Q: A lone tryptophan stands at one end of a mostly helical site on this target, a bAvd-like domain-containing protein from Chroococcales.

The target sequence is: MLGNLIIKELYNLLDQLITAQYAKNKLSYLEPLNGRLQVMRYQTRLLFDFGLVSQKRYQYASQLINEIGRELGGWIKSQQGKKGQK

The starting minibinder is: QISLKSLTELIINFVEEVAEAIEEEDDEEALDEIEEEAEEAAKKIAKKAKDGRLARIILKALIYFISLYVELKKKEIKANN

This is the structural model for those sequences.
Amino acid sequence: MLGNLIIKELYNLLDQLITAQYAKNKLSYLEPLNGRLQVMRYQTRLLFDFGLVSQKRYQYASQLINEIGRELGGWIKSQQGKKGQK
Amino acid sequence: QISLKSLTELIINFVEEVAEAIEEEDDEEALDEIEEEAEEAAKKIAKKAKDGRLARIILKALIYFISLYVELKKKEIKANN
Repeated sequence: MLGNLIIKELYNLLDQLITAQYAKNKLSYLEPLNGRLQVMRYQTRLLFDFGLVSQKRYQYASQLINEIGRELGGWIKSQQGKKGQK
Repeated sequence: QISLKSLTELIINFVEEVAEAIEEEDDEEALDEIEEEAEEAAKKIAKKAKDGRLARIILKALIYFISLYVELKKKEIKANN
């Protein structure tokens, strides 16, 4: 159940990112995705809190989501300010 | 690169088939087959997207979470048997 939700969120994320590549207004697709990433972080934490995954598996899963977040954040900032920002 | 329509259709079909197939499956060998098919589909998506470090990171995460979910389902099956 919980793992199914995370998989669906990741697929939706990929679909929206590809759509944003071809969209005129990219921010309308990109900005909501930060919220979806936060949902995925929470869902991943619940896997650990419920004892469903080890700390090591949780840490790697969290690392992957964080890598997505950094790349997404960079893309959003590029669209907002026309230049990279911290 | 592939057209946005073709890639979107592939992702939608993949999400609906894989996630629900894993959720509803009670056979460990069938779960292994589903995982293998899902990994192959992810590789096809990655090849078609071709650019974008972000797309590659997301697909890496998808493969990892699919494997994790299959592992969880196998544990559930064993606990019920």

What is the evidence?

A: Every structure and every verdict on binding here is computed, not measured. Each step alters the working design, the best so far, and is compared with it.

Q: Suppose I say L68F with E71D would impair predicted recognition. True?

A: Not true; it stays steady. Binder F68 reaches beyond target V53 to I6, T44, L47 and A61. Binder D71 trades the salt bridge to target R57 for hydrogen bonds to S54. The pose shifts, and gains and losses may cancel.

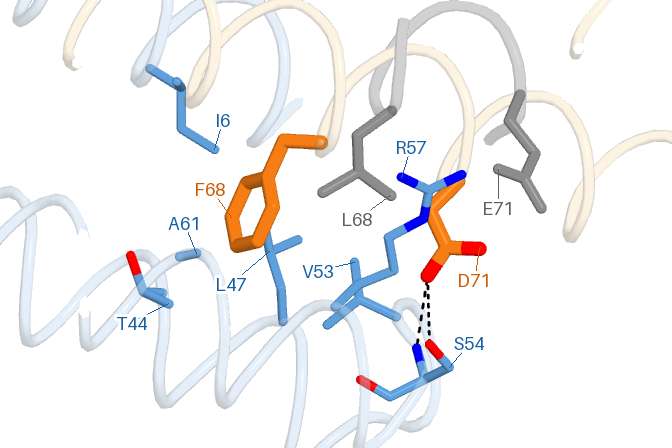
L68F and E71D near target I6, T44, L47, V53, S54, R57 and A61, with old side chains gray, new ones orange and target residues blue. Dashes in these pictures mark polar contacts in a single prediction; the discussion ignores those that don't recur across predictions.

Q: Do A61E and L72I bring about stronger predicted binding?

A: No, it weakens, and no reliable placement emerges. Binder A61 sits against target L10 and L64, and binder L72 against target L52. A charge among leucines is the likelier cause, though neither substitution appears alone.

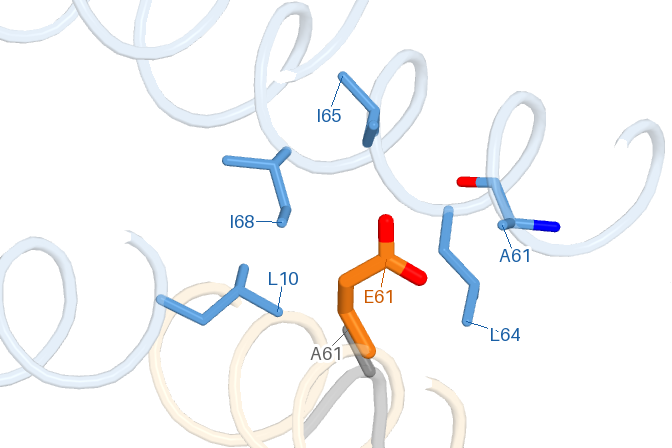
A61E with target L10, A61, L64, I65 and I68.

Q: Would K60Q with L62R make a stronger or weaker candidate?

A: Weaker, it seems, with the modelled docking uncertain. Binder K60 rests on target L64, and binder L62 on target L10 and Y11. Arginine may be hard to bury in that nonpolar patch.

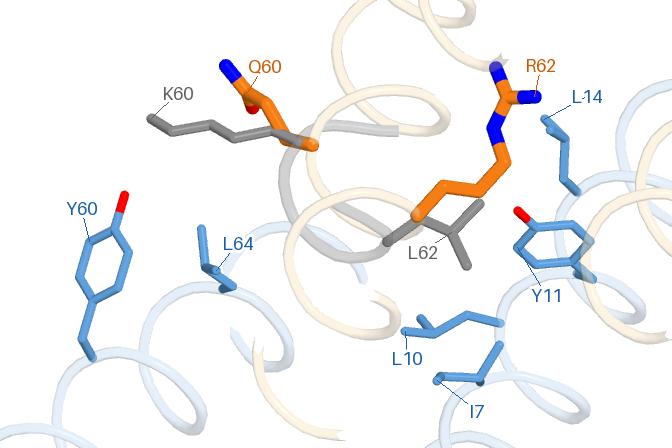
K60Q and L62R, laid onto the earlier pose, with target L10, Y11, Y60 and L64.

Q: Is the D51E, K75R variant predicted to be a stronger binder?

A: No, it binds about as well. Either acid at binder loop position 51 only grazes target Q21. Binder R75 adds a hydrogen bond to the backbone of target L52, but some contacts of the binder's first helix lapse.

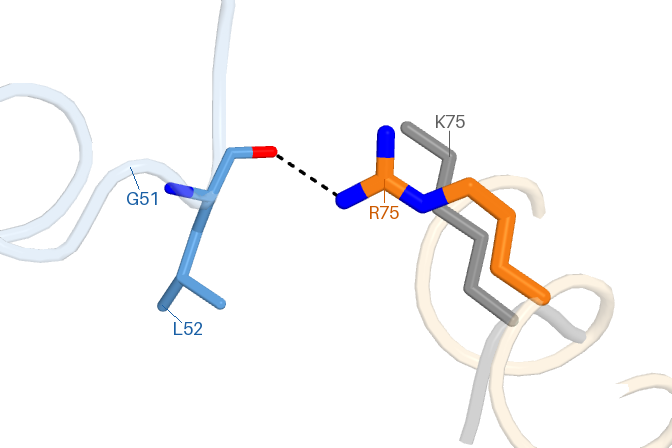
K75R with target G51 and L52.

Q: With L62V and Y64P, does the modelled binder hold more tightly?

A: No, binding is weaker and the pose is in doubt. The original binder L62 meets target L10 and Y11, while Y64 lies across target R57, Y60, A61 and L64. Proline removes that ring and probably disrupts the binder's third helix; the smaller valine may contribute.

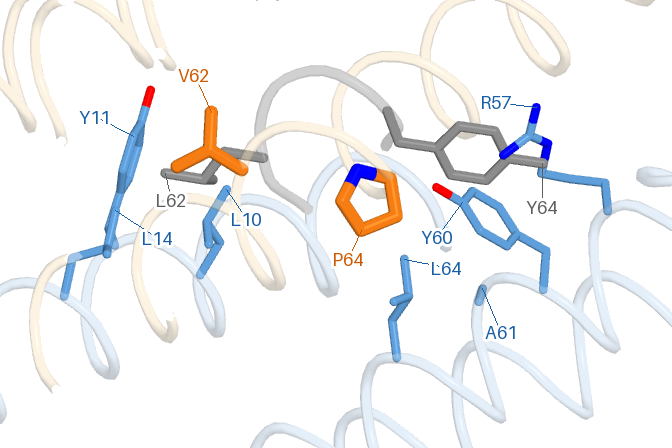
Y64P and L62V with target L10, Y11, R57, Y60, A61 and L64.

Q: Compare V15K plus K60N with the working design: which is predicted to bind more tightly?

A: Neither; they look equivalent. Binder K15 keeps valine's contacts with target K8 and Y11. Binder N60 lets go of target L64, suggesting that lysine contributes little there.

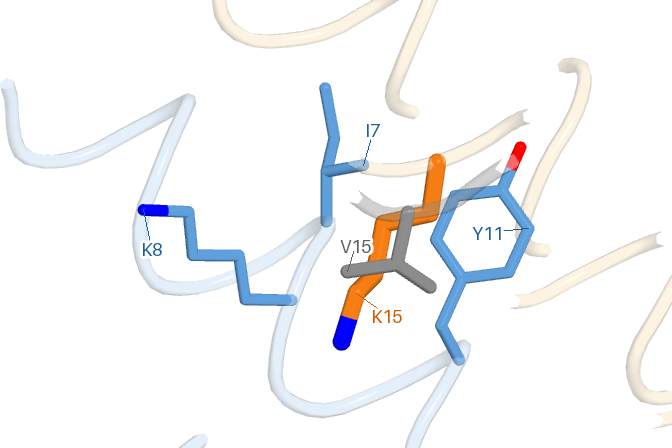
V15K with target I7, K8 and Y11.

Q: A55L with I57M would impair predicted recognition. Is that so?

A: No, it holds steady. Binder L55 settles against target L14, which alanine only brushes. Binder M57 keeps target E67 and E71 but loses I68, so packing seems merely redistributed.

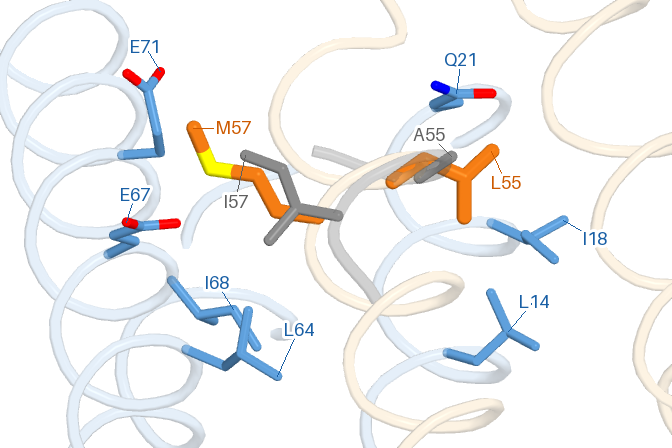
I57M and A55L with target L14, E67, I68 and E71.

Q: Do E23R and D51E strengthen computed binding?

A: No, it matches the working design. Binder E23 hardly reaches target M1, and R23 finds no lasting partner. Binder E51 again skims target Q21. Both positions appear peripheral.

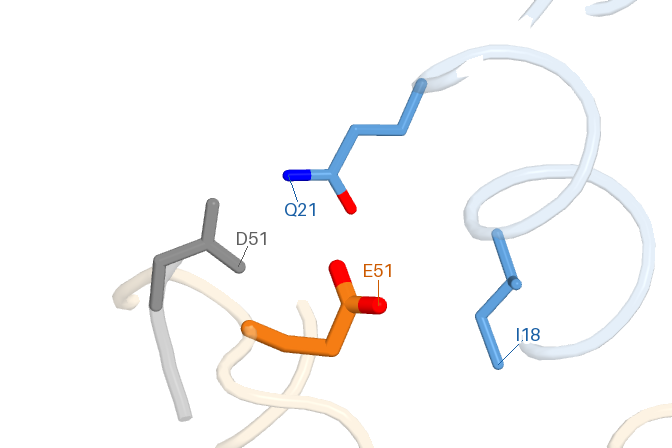
D51E with target I18 and Q21.

Q: Is D51R with A55M a stronger or weaker prospect?

A: Neither; the prediction is equivalent. Both positions go from glancing contact to packing, binder R51 on target W75 and M55 on target L14 and I18. Binder T8 loses its hydrogen bond to target D15. The contacts do not settle why nothing is gained.

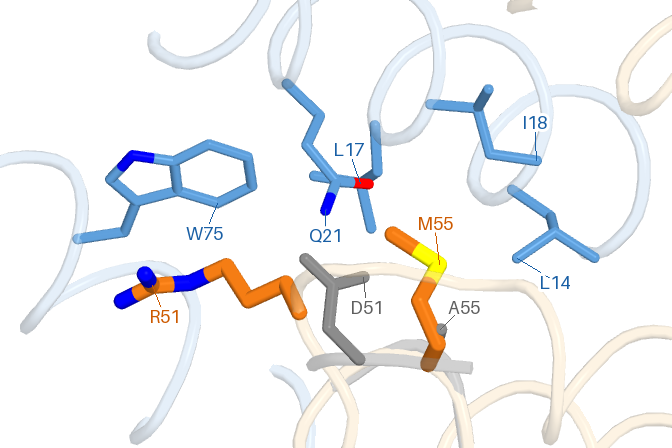
A55M and D51R with target L14, I18, Q21 and W75.

Q: Do F14W and E23Q give a stronger binder in the model?

A: No, it binds about as well. Binder W14 leans on target Y11 as phenylalanine does, so the larger ring finds no new partner. Binder Q23 makes only faint contact, now with target N4.

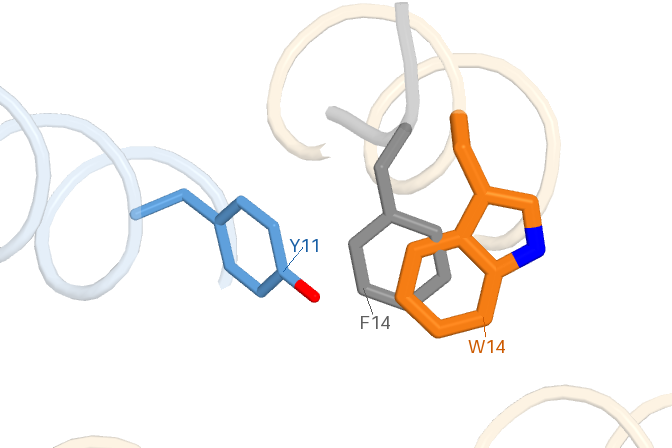
F14W with target Y11.

Q: Is the I58E, K60E variant expected to bind more tightly?

A: No, far more weakly, with no trustworthy pose. Binder I58 nestles among target L13, L14, L17 and I68, where a carboxylate would probably be costly to bury. Binder E60, replacing the lysine on target L64, might also repel nearby target E67.

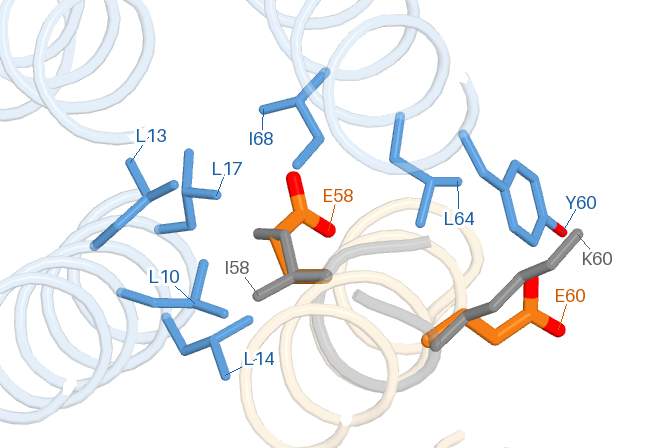
I58E and K60E with target L13, L14, L17, L64 and I68.

Q: Which has the tighter predicted binding, R53Y with K60L or the working design?

A: The variant, by a large margin, and it becomes the working design. Binder Y53 gives up arginine's salt bridge to target E71, but lies across E71, G74 and W75 and hydrogen-bonds to the G74 backbone. Glycine plausibly leaves room for the ring. Binder position 60 moves from target L64 to E67 and I68.

The pose shifts too: binder I2 gains a backbone hydrogen bond to target Y22, and binder E35 a salt bridge to target R57. Neither substitution can take sole credit.

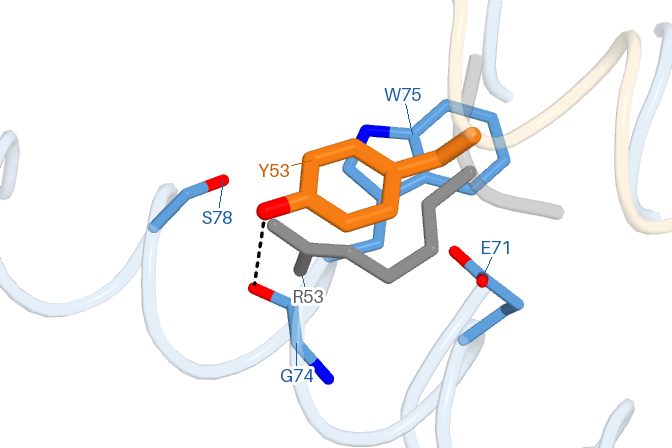
R53Y, with the old binder laid onto the new pose, beside target E71, G74, W75 and S78.

Q: On this new background, L4K with I57A would impair predicted recognition. True?

A: Not true; it improves, and both substitutions carry forward. Binder K4 leaves target I18, keeps Y22 and hydrogen-bonds to T19. Binder I57, by now against target L17, E71 and L72, shrinks to an alanine that only brushes L17 and I68. Binder A61 gains target L14, so less bulk may let the helix seat better, though the two effects are not separated.

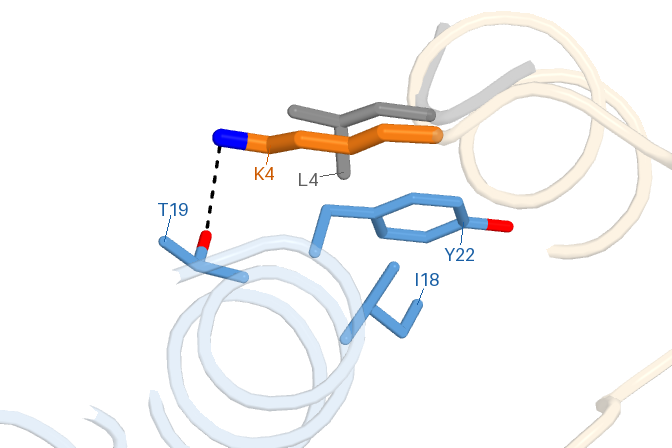
L4K with target I18, T19 and Y22.

Q: Do I12F and L60K bring stronger predicted binding?

A: No, it weakens greatly. Binder F12 loses isoleucine's contact with target Y11. Binder K60 returns to target L64 and forms a salt bridge with E67, but leaves I68. The pose shifts, and the hydrogen bonds to target Y22 and T19 disappear. This fits a benefit from leucine at 60, although F12 could be responsible.

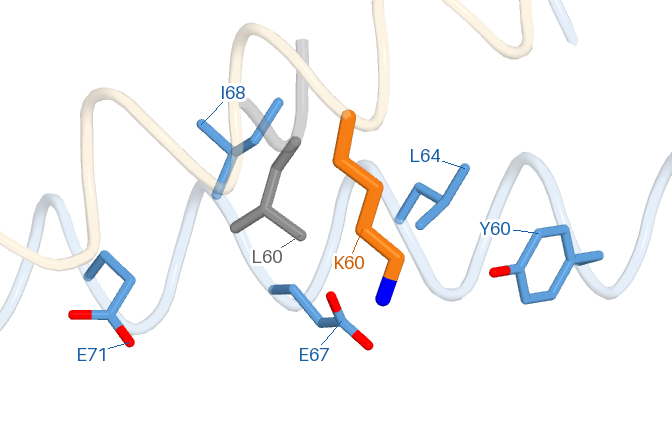
L60K with target Y60, L64, E67, I68 and E71.

Q: Would L60Y with S67V be a stronger or weaker candidate?

A: Neither, by prediction. Binder Y60 retains target E67 and I68 and adds E71, so a ring seems acceptable there. Binder V67 replaces serine's hydrogen bond to target R57 with packing, and still meets target Y60.

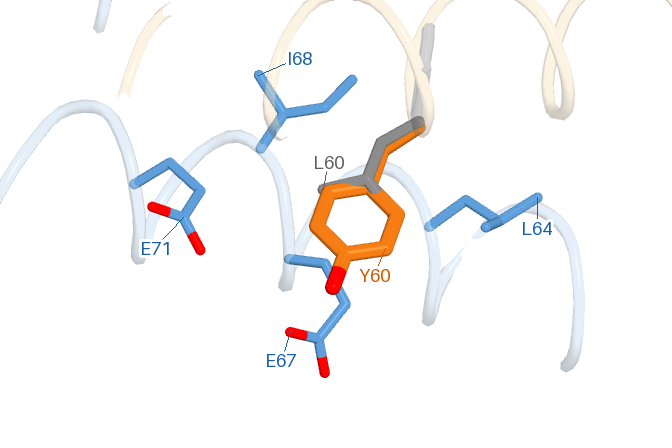
L60Y with target L64, E67, I68 and E71.

Q: Is the I63L, K75Q variant a stronger predicted binder?

A: No, about the same. Binder L63 keeps target L64 but loses Y60, and binder Q75 keeps target L52 but loses V53. These contacts appear dispensable.

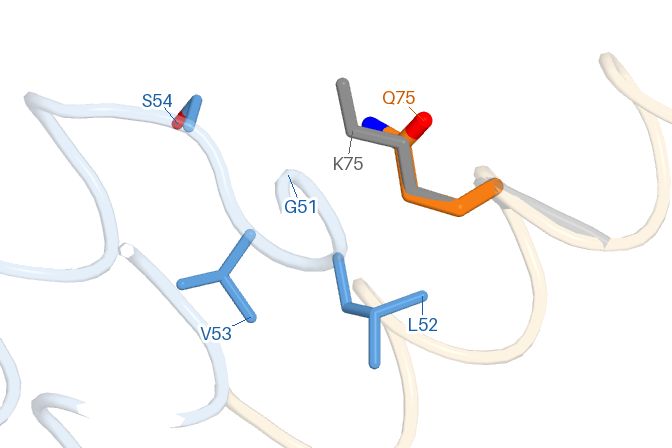
K75Q with target G51, L52, V53 and S54.

Q: Which design is best overall?

A: The one carrying L4K, R53Y, I57A and K60L. Its predicted binding is far better than the start's, and its interface is modelled with confidence.

Its sequence is: QISKKSLTELIINFVEEVAEAIEEEDDEEALDEIEEEAEEAAKKIAKKAKDGYLARAILLALIYFISLYVELKKKEIKANN

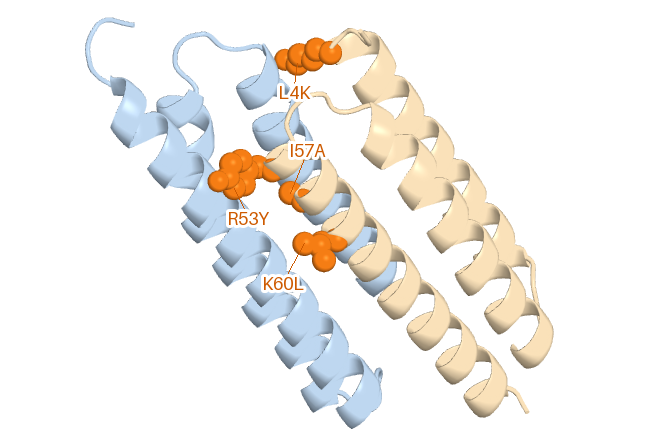
The final complex, with the target pale blue, the binder pale orange and side chains that differ from the start as orange spheres.

Q: What does this target want from a binder?

A: The predictions favor a largely nonpolar third helix along the target's helices. Binder Y53 and L54 cover the area around target W75, and leucine or tyrosine at binder 60 meets target E67 and I68. Small alanines suit binder 57 and 61. Binder Y64, F65, L68 and Y69 supply large hydrophobic side chains, with Y64 also hydrogen-bonding to target T44.

The binder's first helix adds L7, I11, I12 and V15 against the target face running from I7 to I18. Polar contacts lie toward the edges: binder I2's backbone and K4 with target Y22 and T19, and binder E35 and E71 with target R57.

The predictions disfavor variants with a charge at binder 58, 61 or 62 or proline at 64, all tried on the starting design, and the pairing of F12 with K60. Each verdict rests on paired substitutions, so individual blame is an inference. Changes at binder 23, 51 and 75 make little predicted difference, and an extra contact or salt bridge does not guarantee a gain.